# An antibody Fv against a Coriobacteriia radical SAM protein

The starting design is an antibody Fv whose heavy chain (HC) and light chain (LC) loops sit along a helix of the target, a radical SAM core domain-containing protein from Coriobacteriia. All structures and binding effects here are plausible estimates from computation, not measurements.

Target sequence: MVVRVRYVCYPVTTLGPGERLGIWVSGCSRSCPGCMSPELRESVATDEVPVDELLGAVRSRRDRYDGVTISGGEPFDQASELAELVRGLRELTDHVLVYTGYRREELEADASRAAALEGVDVLIDGPYERGLDDGRGIRGSANQRVWRLSANAGDFDYEGAERATQSFVFDDVVFMAGLT

Starting design: VH: QVQLVQSGGEVKKPGASVKVSCKASGYTFDDTPISWVRQAPGQGLEWMGWIFYNSDYKNYEQKFQGRVTMTTDTSTGTAYMELRSLTSDDTAVYYCARDRDSKYQIILVLFLHVWGQGTTVTVSS VL: DIQLTQSPDSLAVSLGERATINCKSSQSLYLSIVKENALAWYQQKPGQPPKLLIYWGDIRHSGVPDRFSGSGSGTDFTLTISSLQAEDVAVYYCQQERFGTITFGGGTKVDIK

Numbering is sequential along each chain rather than by an antibody scheme. Binder residues are marked HC or LC, and unmarked residues are the target's.

At one end of the helix, LC CDR1 covers Val8, Val49, Glu53 and Leu54. HC CDR2 and CDR3 surround Arg61 at the other end. Salt bridges join LC Arg98 to Glu53, LC Glu97 to Arg61, and HC Asp31 to Arg62. This design is the first lead.

## Trial 1: HC Asp31Tyr and Gln105Leu

With tyrosine in place of HC Asp31 and leucine in place of HC Gln105, predicted binding is weaker. The original side chains form a salt bridge with Arg62 and a hydrogen bond to the Val169 backbone, respectively. Losing either could matter, but the variant's placement is too uncertain to tell.

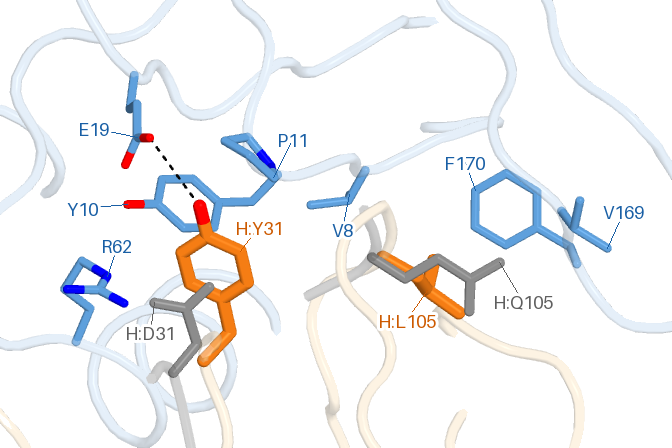
HC Asp31Tyr and Gln105Leu with target Tyr10, Arg62 and Val169, showing old side chains in gray, new ones in orange and target residues in blue. Here and below, any dashes link polar atoms that lie close in one sampled model; a bond that most other predictions lack is treated as absent in the text.

## Trial 2: LC Ile33Leu

Leucine in place of LC Ile33 gives higher predicted affinity and becomes the current lead. Both residues pack against Val8, Val49 and Leu54 and make a backbone hydrogen bond to Glu53. Leucine's branching may fit this hydrophobic patch better, though its unchanged contacts do not explain the gain.

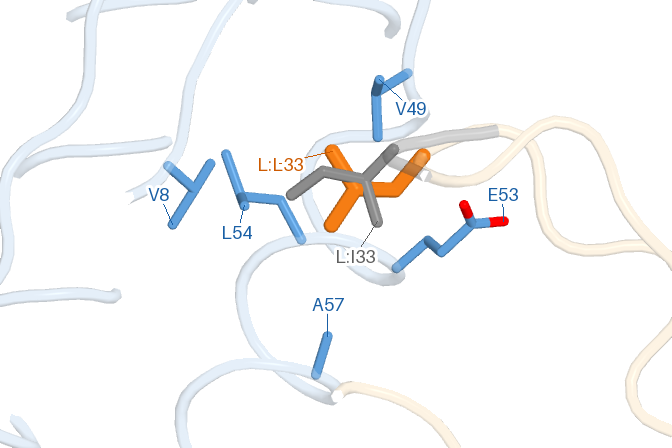
LC Ile33Leu with target Val8, Val49 and Leu54.

## Trial 3: HC Gln105Met and Leu108Trp, LC Leu31His and Ser32Asn

This trial puts methionine in place of HC Gln105, tryptophan in place of HC Leu108, histidine in place of LC Leu31 and asparagine in place of LC Ser32. Computed binding goes down. HC Trp108 reaches more hydrophobic surface, but HC Met105 gives up packing on Phe168. LC His31 loses its hold on Glu53, as does the backbone of LC Leu33. No single swap can be blamed.

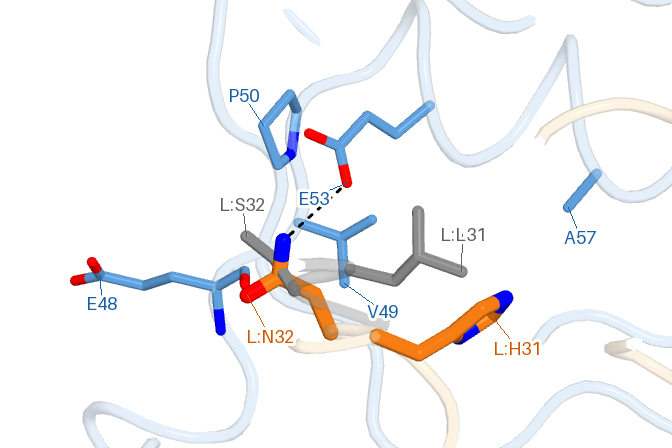
LC Leu31His and Ser32Asn with target Val49 and Glu53.

## Trial 4: HC Tyr57Phe

Predicted affinity is lower with phenylalanine in place of HC Tyr57. The ring still lies against Arg61 and Asp63, but without a hydroxyl it cannot hydrogen-bond to the Arg59 backbone. That bond probably helps in this setting.

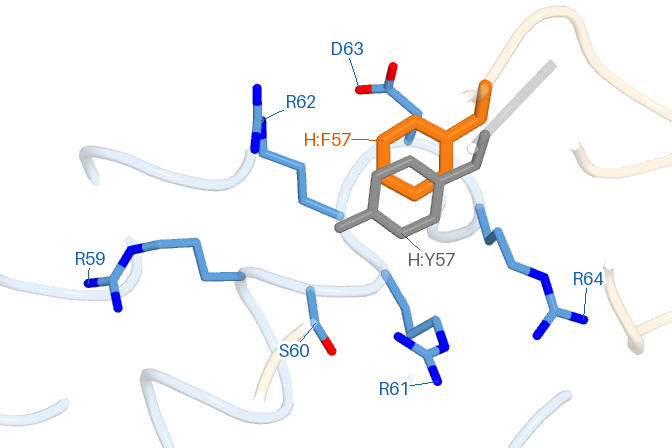
HC Tyr57Phe with target Arg59, Arg61 and Asp63.

## Trial 5: HC Ile107Leu and LC Leu33Ala

Pairing leucine in place of HC Ile107 with alanine in place of LC Leu33 makes predicted binding much weaker. No reliable placement emerges. HC Ile107 only grazes Arg61 in the lead, so the likelier cause is that alanine is too small to cover the hydrophobic patch.

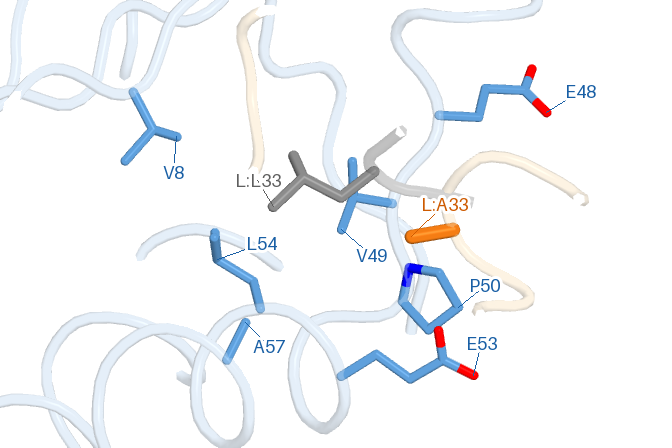
LC Leu33Ala with target Val8, Val49 and Leu54.

## Trial 6: LC Ser32Tyr

Computed binding goes up with tyrosine in place of LC Ser32, making this the current lead. Tyrosine keeps serine's Val49 contact and backbone hydrogen bond to Glu53, and adds packing on Pro50 and Glu53. Aromatic rings sit well against proline, which may explain the gain.

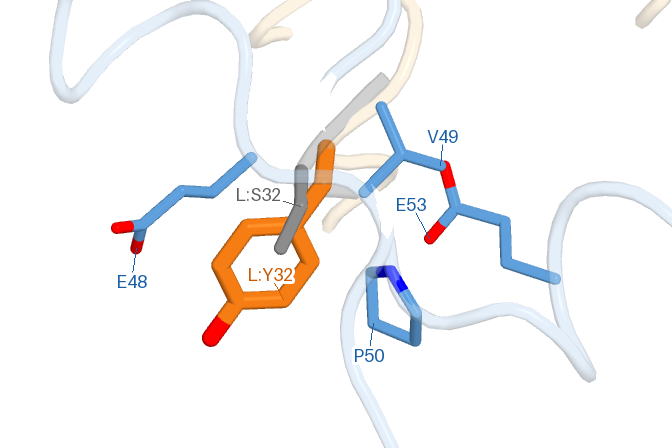
LC Ser32Tyr with target Val49, Pro50 and Glu53.

## Trial 7: HC Phe52Tyr and Tyr104Met

Tyrosine in place of HC Phe52, together with methionine in place of HC Tyr104, gives stronger predicted binding, and both are kept. HC Tyr52 stays on Arg61 but leaves Arg64, while HC Asp31 shifts its salt bridge from Arg64 to Arg62. HC Met104 brushes Tyr10, where tyrosine made no steady contact. The swaps' contributions cannot be separated.

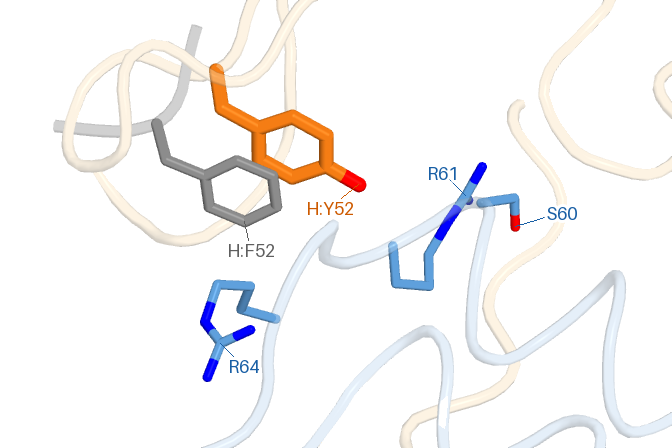
HC Phe52Tyr with target Arg61 and Arg64.

## Trial 8: HC Pro33Tyr

With tyrosine in place of HC Pro33, computed binding goes down. Proline has no lasting target contact, whereas tyrosine packs on Arg61 and hydrogen-bonds to its backbone. These added contacts do not account for the decline.

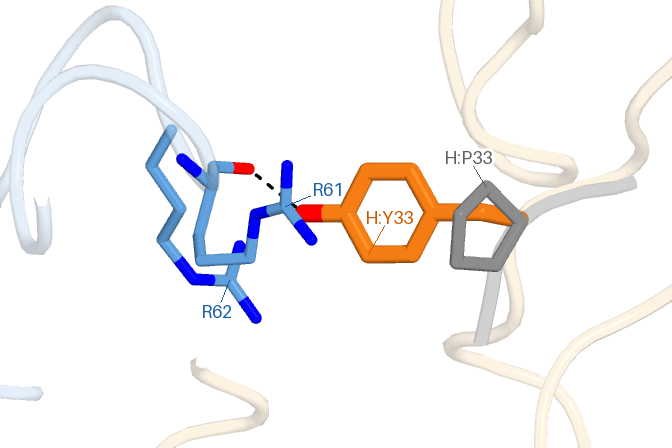
HC Pro33Tyr with target Arg61 and Arg62.

## Trial 9: HC Lys103Pro and Leu108Phe, LC Arg98Asn

Proline in place of HC Lys103, phenylalanine in place of HC Leu108 and asparagine in place of LC Arg98 together give higher predicted affinity. All three enter the current lead. HC Phe108 packs on Val8 and Ala57, where leucine only skimmed Arg61. LC Asn98 drops the salt bridge to Glu53, and HC position 103 stays off the target. Better packing, a stiffer loop or less positive charge near the target's arginines could each contribute.

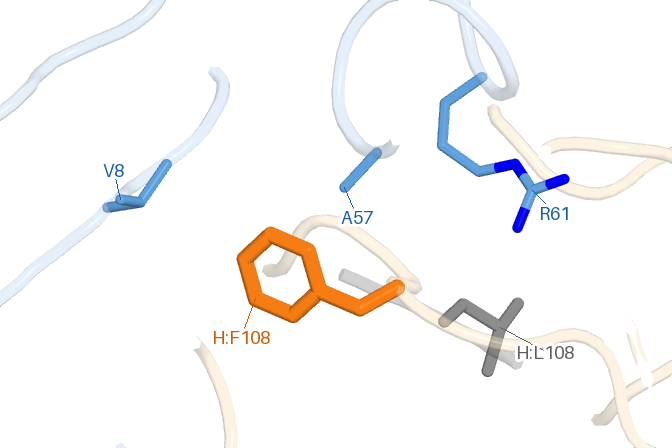
HC Leu108Phe with target Val8, Ala57 and Arg61.

## Trial 10: HC Met104Asn

Asparagine in place of HC Met104 weakens predicted binding. It trades light contact with Tyr10, Ser167 and Phe168 for packing on Pro11. HC Tyr52 and HC Ile106 both lose contacts with Arg61, so the cost may be indirect.

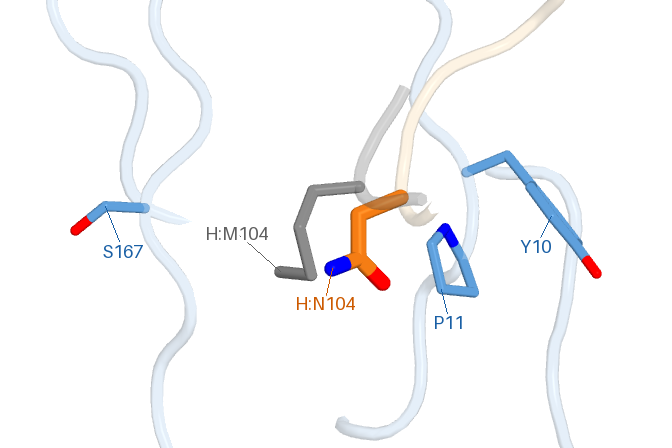
HC Met104Asn with target Tyr10, Pro11 and Ser167.

## Trial 11: HC Tyr57Glu

Predicted affinity is far lower with glutamate in place of HC Tyr57. The Arg59 hydrogen bond and the packing on Arg61 and Arg62 disappear, as does HC Asp31's salt bridge. Glutamate also ends up beside Asp63, so charge repulsion probably compounds the loss of the ring.

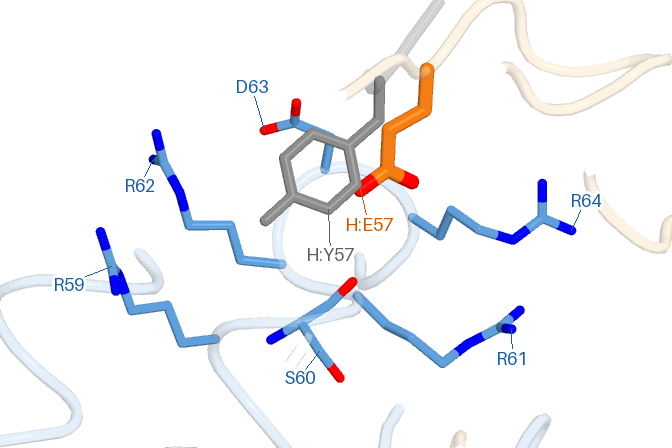
HC Tyr57Glu with target Arg61, Arg62 and Asp63.

## Trial 12: HC Ile107Glu

Glutamate in place of HC Ile107 leaves computed binding about level, and the lead stands. Isoleucine's backbone hydrogen bond to Arg61 gives way to a glancing contact, with no new salt bridge. Gains and losses in HC CDR1 and CDR2 may cancel out, and the side chain itself seems to matter little.

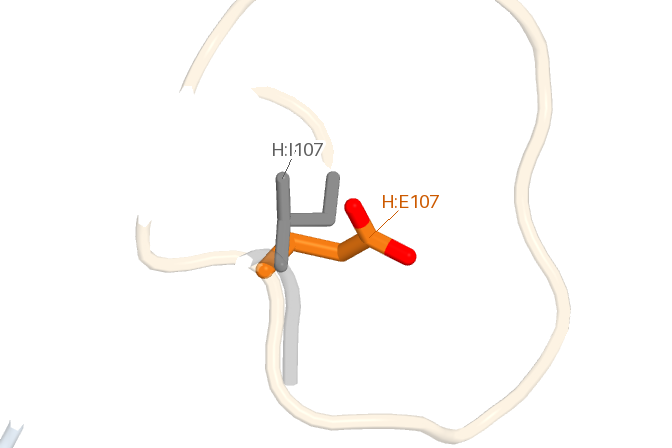
HC Ile107Glu, with no target residue near enough to be drawn.

## Trial 13: HC Pro33Tyr, Tyr57Phe, Asp101Tyr and Met104Asn

This trial combines tyrosine in place of HC Pro33, phenylalanine in place of HC Tyr57, tyrosine in place of HC Asp101 and asparagine in place of HC Met104. Predicted binding is stronger, and the set becomes the current lead.

HC Tyr33 engages Arg61 and hydrogen-bonds to Arg62, while HC Tyr52 moves its hydrogen bonding from Arg61 to Arg62. HC Phe57 loses the Arg59 bond but packs from Ser60 through Asp63. HC Asn104 touches the target only lightly, and position 101 makes no steady contact before or after. Three of these swaps lowered predicted affinity when tried alone. The aromatic rings may fit better together, or HC Tyr101 may act indirectly.

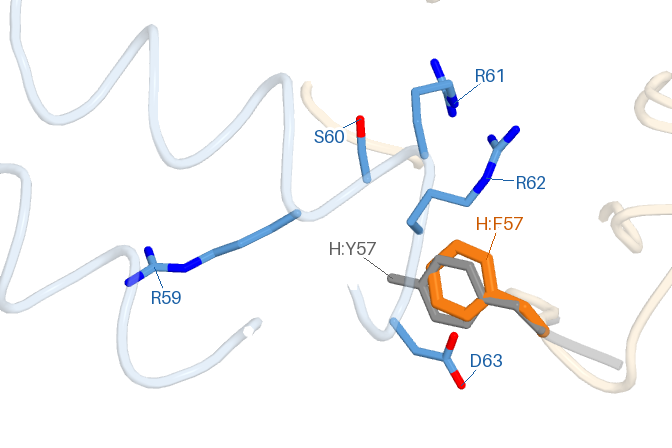
HC Tyr57Phe with target Ser60, Arg61, Arg62 and Asp63.

## Trial 14: HC Phe108Arg

Predicted affinity is essentially unchanged with arginine in place of HC Phe108, so phenylalanine stays. Its packing on Val8 and Ala57 is lost, but HC Ile107 moves onto Val8 and HC Arg108 takes over the backbone hydrogen bond to Arg61. The loop appears able to compensate.

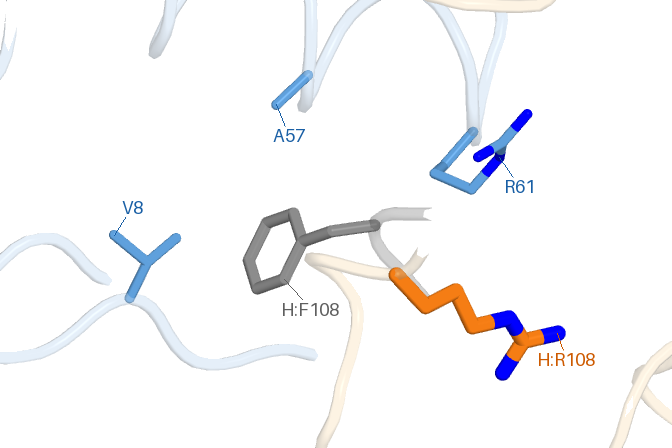
HC Phe108Arg with target Val8, Ala57 and Arg61.

## Trial 15: LC Glu97Tyr

With tyrosine in place of LC Glu97, computed binding goes down sharply. The salt bridge to Arg61 is gone, and tyrosine merely grazes Ser60. HC Tyr33, HC Ile107 and HC Phe108 also lose contacts, suggesting that the acid positions Arg61 for the surrounding loops.

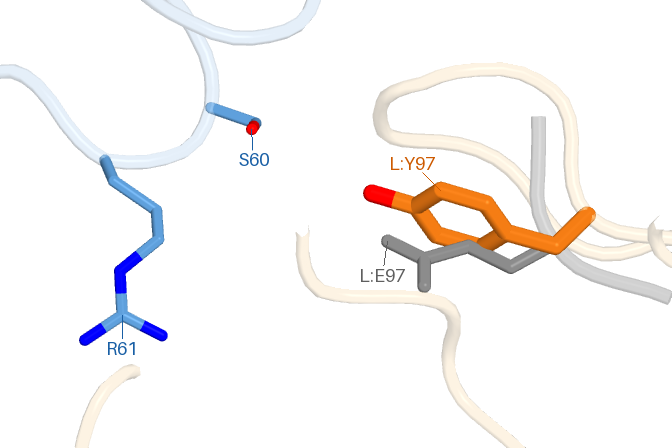
LC Glu97Tyr with target Ser60 and Arg61.

## The final design

The best design is the lead from trial 13, which carries forward the swaps of trials 2, 6, 7 and 9, with HC position 104 changed again to asparagine. Its interface is modelled with confidence, and its predicted affinity is far higher than at the start.

Final design: VH: QVQLVQSGGEVKKPGASVKVSCKASGYTFDDTYISWVRQAPGQGLEWMGWIYYNSDFKNYEQKFQGRVTMTTDTSTGTAYMELRSLTSDDTAVYYCARDRYSPNQIIFVLFLHVWGQGTTVTVSS VL: DIQLTQSPDSLAVSLGERATINCKSSQSLYLYLVKENALAWYQQKPGQPPKLLIYWGDIRHSGVPDRFSGSGSGTDFTLTISSLQAEDVAVYYCQQENFGTITFGGGTKVDIK

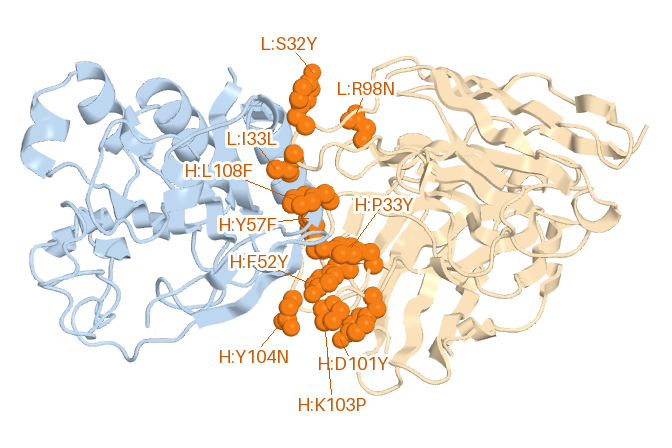
The whole final complex, with the target in pale blue, the binder in pale orange and side chains that differ from the start as orange spheres.

## What this target wants

The predictions favor an acid at LC 97 to pair with Arg61, and aromatic rings at HC 33, 52 and 57 around Arg61 and Arg62. Those rings are best judged as a set, since tyrosine at HC 33 and phenylalanine at HC 57 are favored only in combination with other swaps. The final model also keeps HC Asp31 paired with Arg62.

At the helix's other end, the predictions favor leucine at LC 33 against Val49 and Leu54, and tyrosine at LC 32 over Pro50. HC 107 and 108 each tolerate a charged replacement, and LC Arg98's salt bridge appears dispensable.

The changes to avoid are replacing the acid at LC 97, placing an acid at HC 57 beside Asp63 and, probably, shrinking LC 33.